# Mutating a minibinder against a Larsenimonas nuclear transport factor 2 family protein

The target is a nuclear transport factor 2 family protein from Larsenimonas.

Target sequence: MTSMTEFQAWLDAFTTHWINGDSPGLAALFSEDVHCYLTPFDPPLIGREDVTSYWLDTVWSRASSAQFNAQAITFERNDLHALGYARWRASLLLHPNETHIDMDGVLLAQFNDAGECMAYRQWWHQHQSAAPHWTDEPI

Starting binder sequence: SEKERLIREARQEMLAKKAEIKRQIAEVEARDGKSPGGKAELQSLYDQLGDATMAFAYFLASV

The predicted pose of the binder on its target:
């Protein structure tokens, strides 16, 4: 991972696999030992298998409709890691109560030399809505 | 090592618990997934799936 363009391509691949519920595709985007901090208060999920099965179990297996978008804000490289920041948005219709939830947040991803995400953090707000809500504005 | 054995056992327990929850989800879906009672059961079972994975994460943090 060496550029903002490559980081956006990674986000686009993530988006595609996530929307399609493609667990093998999602897993391939992460390192074997990824540390994924889904919330700031819980310990990380460790390992590509646990991370992707968590999303499948809690989101994809419940969603009768799912939209997702992620846009790179910045990408920086230092002596230790390649680091990307992005805004992400999701719109879900969740079984069994058909609850419609919009989510809007930021993510932080660190990459190894192979271009796999090795550390992942996310923060978001969410609310129940009558219909999907997207903004056209970056950030 | 003993830590590696404990981690393997806890992972197997987590996987077995999730497999059973998934079987129960399928059973409720087939029986009565659209009634208010069936929907309440499904909601609880889906929450338990996420809880099982997160409980394993808390276990790993403790060893």
């Amino acid at each position: 991972m060496t550029s903002m363009t490559e980081f956006q391509a990674w986000l686009d691949a993530f988006t595609t696999h996530w929307i399609n519920g493609d667990s093998p595709g999602l897993a391939a985007l992460f390192s074997e030992d990824v540390h994924c901090y889904l919330t700031p208060f819980d310990p990380p999920l460790i390992g590509r298998e646990d991370v992707t099965s968590y999303w499948l179990d809690t989101v994809w297996s419940r969603a009768s409709s799912a939209q997702f978008n992620a846009q790179a804000i910045t990408f920086e490289r230092n002596d230790l890691h390649a680091l990307g920041y992005a805004r992400w948005r999701a719109s879900l219709l969740l079984h069994p109560n058909e609850t419609h939830i919009d989510m809007d947040g930021v993510l932080l991803a660190q990459f190894n030399d192979a271009g796999e995400c090795m550390a992942y953090r996310q923060w978001w707000h969410q609310h129940q809505s009558a219909a999907p809500h997207w903004t056209d504005e970056p950030i | 090592s003993e830590k590696e054995r404990l981690i393997r056992e806890a992972r197997q327990e987590m996987l077995a618990k999730k497999a059973e929850i998934k079987r129960q989800i399928a059973e409720v879906e087939a029986r009565d997934g659209k009634s208010p009672g069936g929907k309440a059961e499904l909601q609880s079972l889906y929450d338990q799936l996420g809880d099982a994975t997160m409980a394993f994460a808390y276990f790993l943090a403790s060893v």

All structures and binding outcomes here are computer predictions, not measurements.

## F56L

Binder F56, in helix 2, only grazes target D50. With leucine there, the mutant ranks far below the starting design and has no reliable pose. So faint a contact does not explain the drop; the ring may support the binder's own fold.

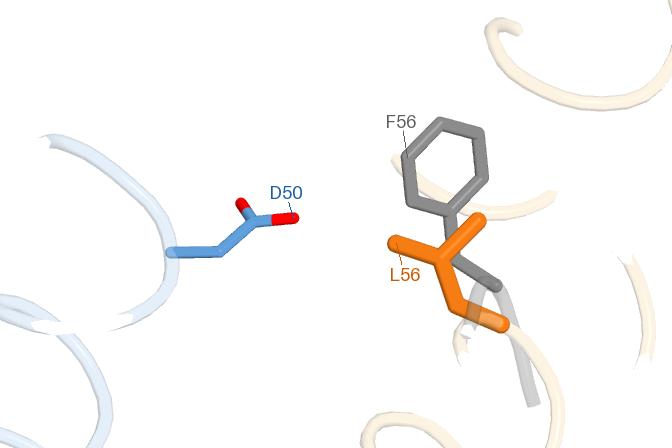
F56L near target D50, with the old side chain gray, the new one orange and target residues blue. In every panel, a dashed line is a polar contact in that particular model; the text goes by what most predictions agree on, which may be fewer bonds.

## A57P

Binder A57, in helix 2, lightly touches target P43, P44 and L45. The proline mutant greatly underperforms in silico. Although P57 rests against P43 and L45, proline lacks a backbone amide hydrogen and may distort this stretch of helix.

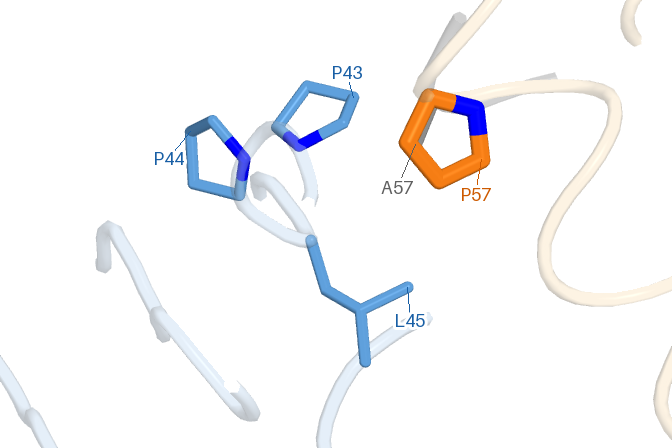
A57P beside target P43, P44 and L45.

## R11K+G33P

Binder R11, in helix 1, forms a salt bridge with target D50, while loop residue G33 has no steady target contact. The mutant scores far below the starting design and cannot be placed confidently. Lysine may bridge less well, or proline may strain the loop; the effects cannot be separated.

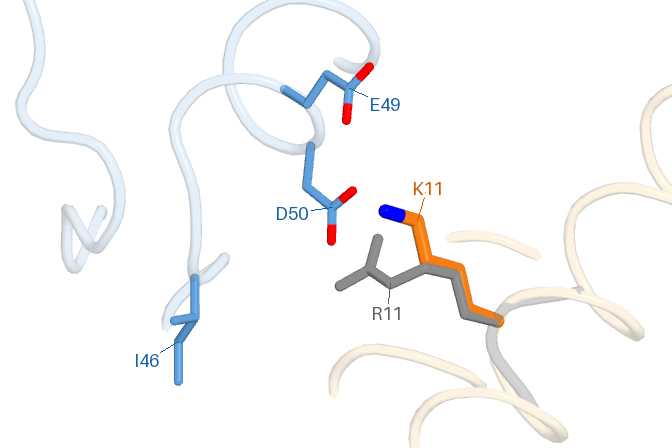
R11K overlaid on the earlier pose, near target I46, E49 and D50.

## K22D+E29L+Q43R

In helix 1, binder K22 pairs with target D57, and E29 hydrogen-bonds to target H95. In helix 2, Q43 hydrogen-bonds to target R62. The mutant is a much poorer predicted binder, with no dependable pose. Plausibly, D22 and R43 each meet a like charge, while leucine cannot replace the hydrogen bond.

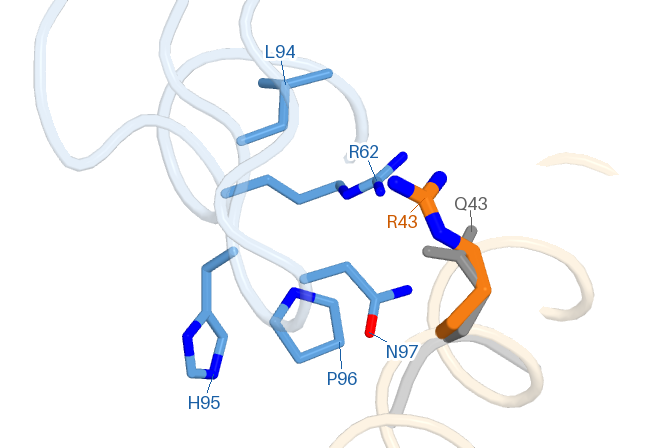
Q43R overlaid on the earlier pose, near target R62, H95, P96 and N97.

## L15Y

Binder L15, in helix 1, makes no lasting target contact. The tyrosine mutant outperforms the starting design in silico and becomes the working design.

Y15 hydrogen-bonds to target D50 and lies against D50 and S53. Binder K18 also gains a hydrogen bond to target S53, and binder L60 meets target I46. The longer, hydroxyl-tipped side chain probably reaches a polar patch that leucine cannot use.

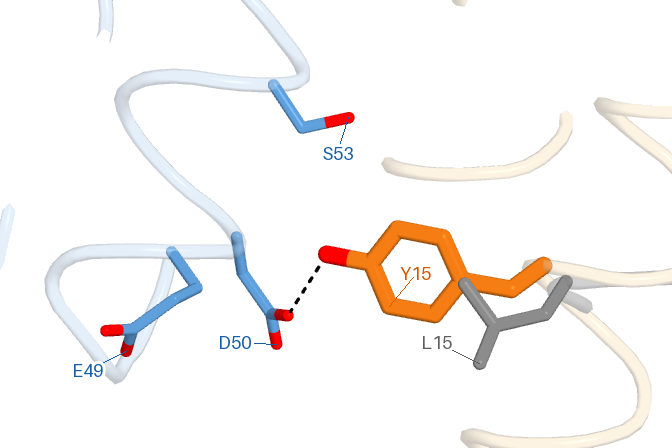
L15Y beside target E49, D50 and S53.

## Y58A

Binder Y58, in helix 2, covers target loop residues D42 and P43 and hydrogen-bonds to D42. Alanine is predicted to destabilize the complex severely. Only a faint touch on P43 remains, suggesting that a methyl group is too small to engage this loop.

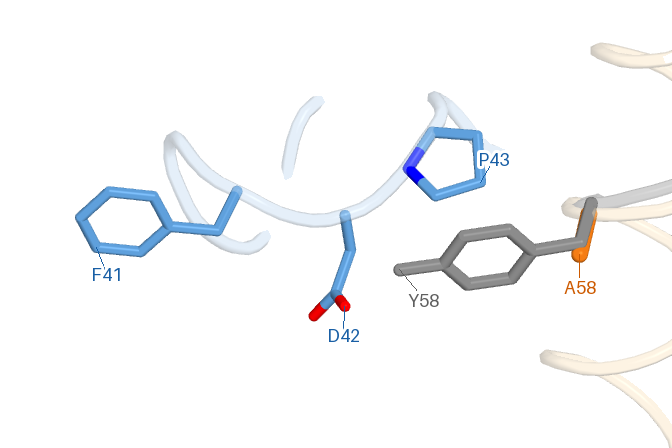
Y58A beside target F41, D42 and P43.

## Y15V+E29K+L49Q

Binder Y15 engages target D50 and S53, E29 hydrogen-bonds to target H95, and helix 2 residue L49 leans on target D57. The mutant ranks much lower than the working design.

Q49 still meets D57, but V15 and K29 have no steady partners. Binder Y46 and L60 also lose their packing against target H95 and I46, respectively. The lost hydrogen bonds may loosen the wider interface, though no single mutation can be blamed.

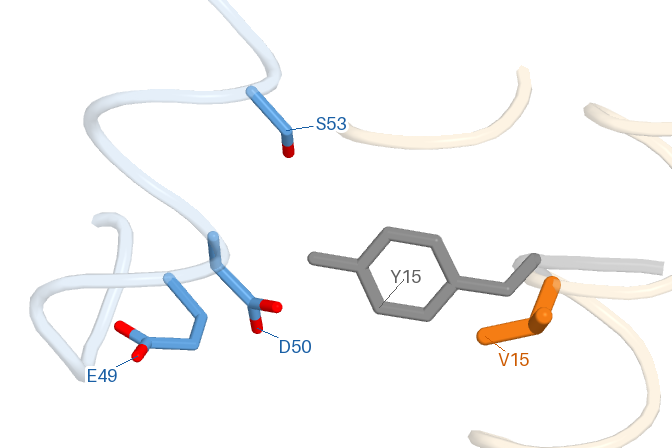
Y15V near target E49, D50 and S53.

## Q43M+L49A

Binder Q43 hydrogen-bonds to target R62, and L49 sits against target D57. This pair of mutations scores below the working design. M43 trades the hydrogen bond for contact with target P96, and A49 scarcely reaches D57. Either loss could outweigh the new packing.

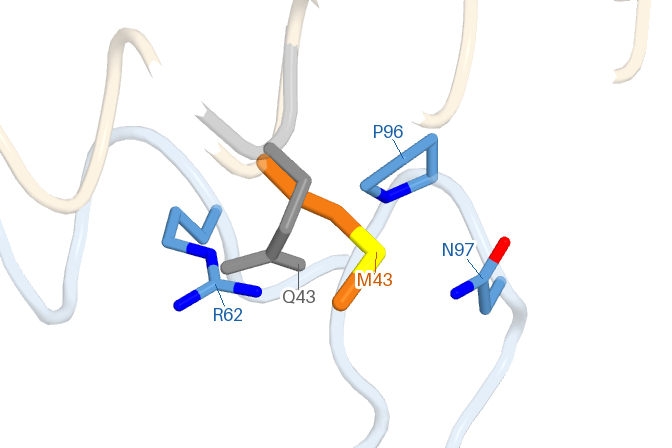
Q43M near target R62, P96 and N97.

## Y15D+G50A+A61D

Binder Y15 contacts target D50 and S53. In helix 2, G50 skims target Y54 and T58, and A61 rests on target P43. The mutant underperforms the working design in silico.

Binder A50 packs against Y54 and D61 stays on P43, but D15 has no stable contact and L60 leaves target I46. Losing the tyrosine and adding carboxylates near an acidic surface are both plausible costs.

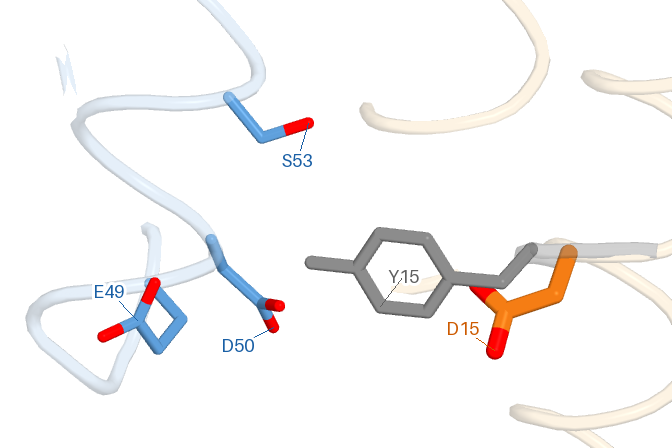
Y15D near target E49, D50 and S53.

## K18R

Binder K18, in helix 1, hydrogen-bonds to target S53 and forms a salt bridge with target D57. Arginine gives a far poorer predicted binder whose placement is uncertain. Since the charge is unchanged, the bulkier guanidinium group may not fit where lysine's compact tip does.

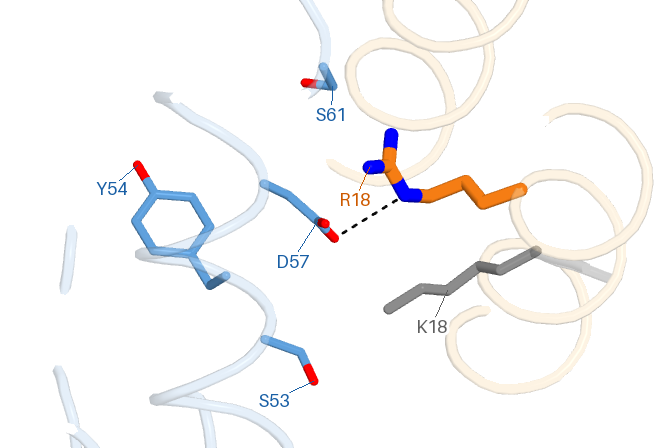
K18R near target S53, Y54, D57 and S61.

## M14V

Binder M14, in helix 1, just brushes target D50. The valine mutant scores far below the working design. V14 has no steady target contact, and binder Y15 and L60 stop packing against target S53 and I46, respectively. Short, beta-branched valine suits helices less well and may shift neighboring side chains.

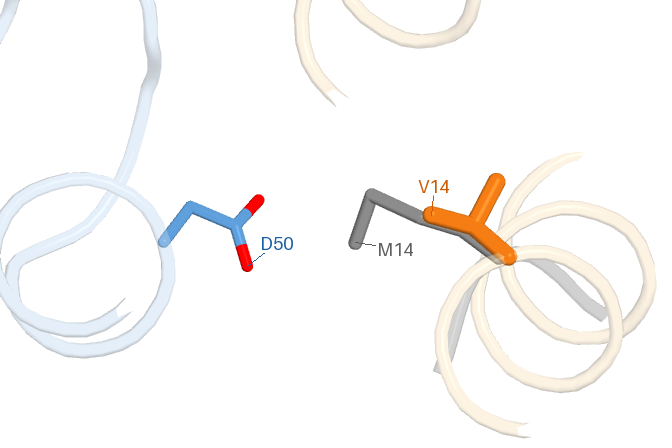
M14V near target D50.

## R11Y+M14F+L49Y

Binder R11 pairs with target D50, M14 grazes the same residue, and L49 contacts target D57. Together the mutations are predicted to destabilize the complex greatly, and no trustworthy pose emerges. Tyrosine cannot keep the salt bridge, and the added rings may crowd the interface.

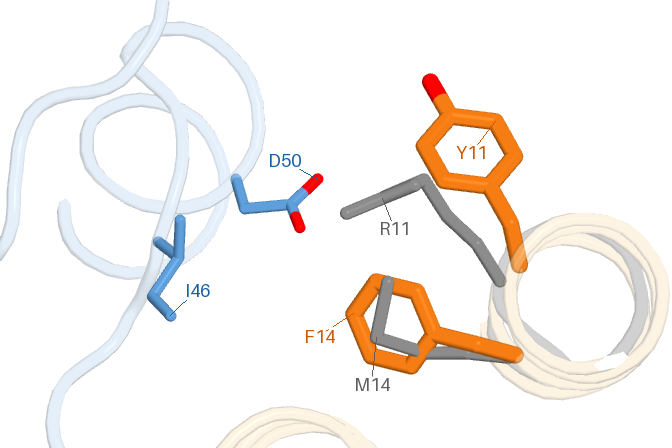
R11Y and M14F overlaid on the earlier pose, near target I46 and D50.

## E29D+Q43N

Binder E29 and Q43 hydrogen-bond to target H95 and R62, respectively, and each mutation removes one methylene. The mutant ranks higher and becomes the working design, retaining L15Y.

Both bonds persist, while N43 adds a hydrogen bond to target N97 and packs against target P96. Binder K18 and K22 now also press against target D57. Shorter side chains may let the surfaces settle closer, though neither mutation is tested alone.

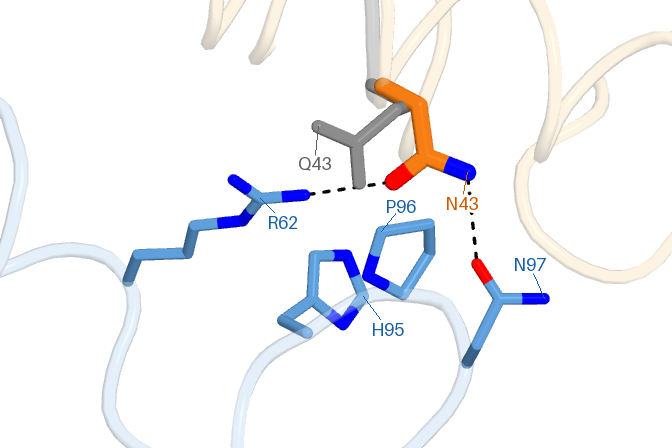
Q43N beside target R62, H95, P96 and N97.

## K22F+A57S

Binder K22 lies against target D57 in a salt bridge, while A57 skims target P43, P44 and L45. In silico, the mutant underperforms the working design by a wide margin, and its pose is unresolved. Removing the positive charge is a likely cause, although serine may also weaken helix 2.

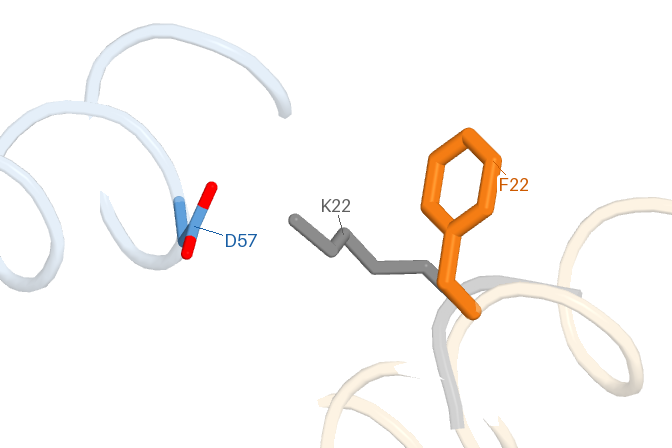
K22F overlaid on the earlier pose, near target D57.

## K22R+G50P+T53S

Binder K22 pairs with target D57. In helix 2, G50 hardly reaches target Y54 and T58, and T53 rests on target L45 and Y54. The mutant is a better predicted binder, so all three mutations join the working design.

R22 keeps the salt bridge, P50 packs against Y54 and T58, and binder S53 makes only light contacts. Binder Y46 gains a hydrogen bond to the backbone of target S61, and binder D47 a salt bridge to target R62, while Y15 loses its packing on target D50. Proline may fill space that glycine leaves empty, offsetting its usual cost in a helix, but the gain belongs to the combination.

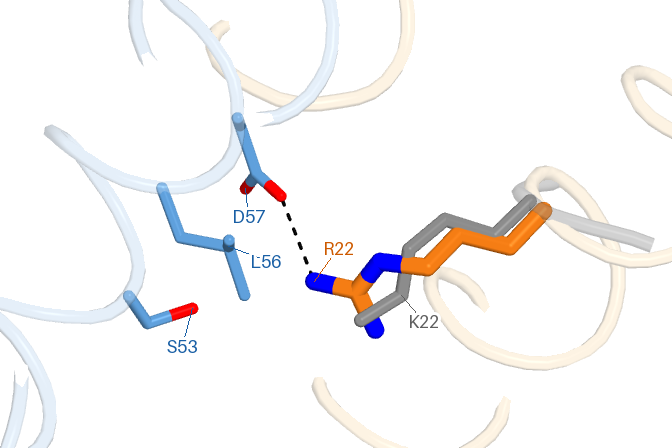
K22R beside target S53, L56 and D57.

## Y58K

Binder Y58 hydrogen-bonds to target D42 and covers D42 and P43. The lysine mutant ranks about level with the working design, which keeps tyrosine. K58 retains only the packing against P43. Given the large drop with alanine, reaching that proline seems to matter more than the hydrogen bond.

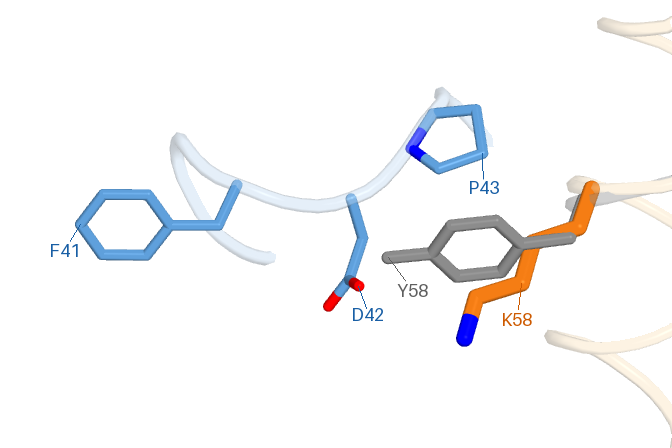
Y58K beside target F41, D42 and P43.

## L15Y+K22R+E29D+Q43N+G50P+T53S

The best design overall carries these mutations. It ranks far above the starting design, and its interface is modelled with confidence.

Final sequence: SEKERLIREARQEMYAKKAEIRRQIAEVDARDGKSPGGKAELNSLYDQLPDASMAFAYFLASV

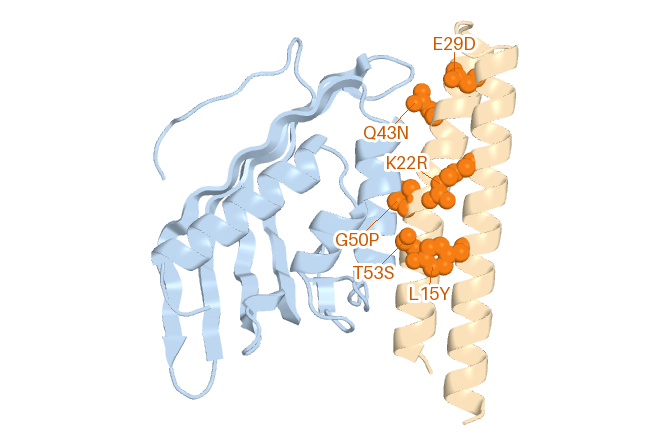
The final complex, with the target pale blue, the binder pale orange and mutated side chains as orange spheres.

## What this target wants from a binder

Along binder helix 1, the predictions favor positive charges facing the target's acidic helix: R11 at target D50, and K18 plus lysine or arginine at position 22 at target D57. Tyrosine at position 15, hydrogen-bonded to D50, is the only gain traced to a single mutation.

Along helix 2, they favor a short amide at position 43 for target R62, P96 and N97, with binder Y46 and D47 also engaging R62. Binder L49 and P50 cover target D57, Y54 and T58, while L60 and A61 meet target I46 and P43. Position 58 appears to need a side chain long enough to pack against P43. Support for N43 and P50 comes only from combined mutations.

The predictions disfavor valine at binder position 14, arginine at 18, leucine at 56, proline at 57 and alanine at 58. Less directly, the combined mutants argue against removing Y15 or the positive charges at positions 11 and 22.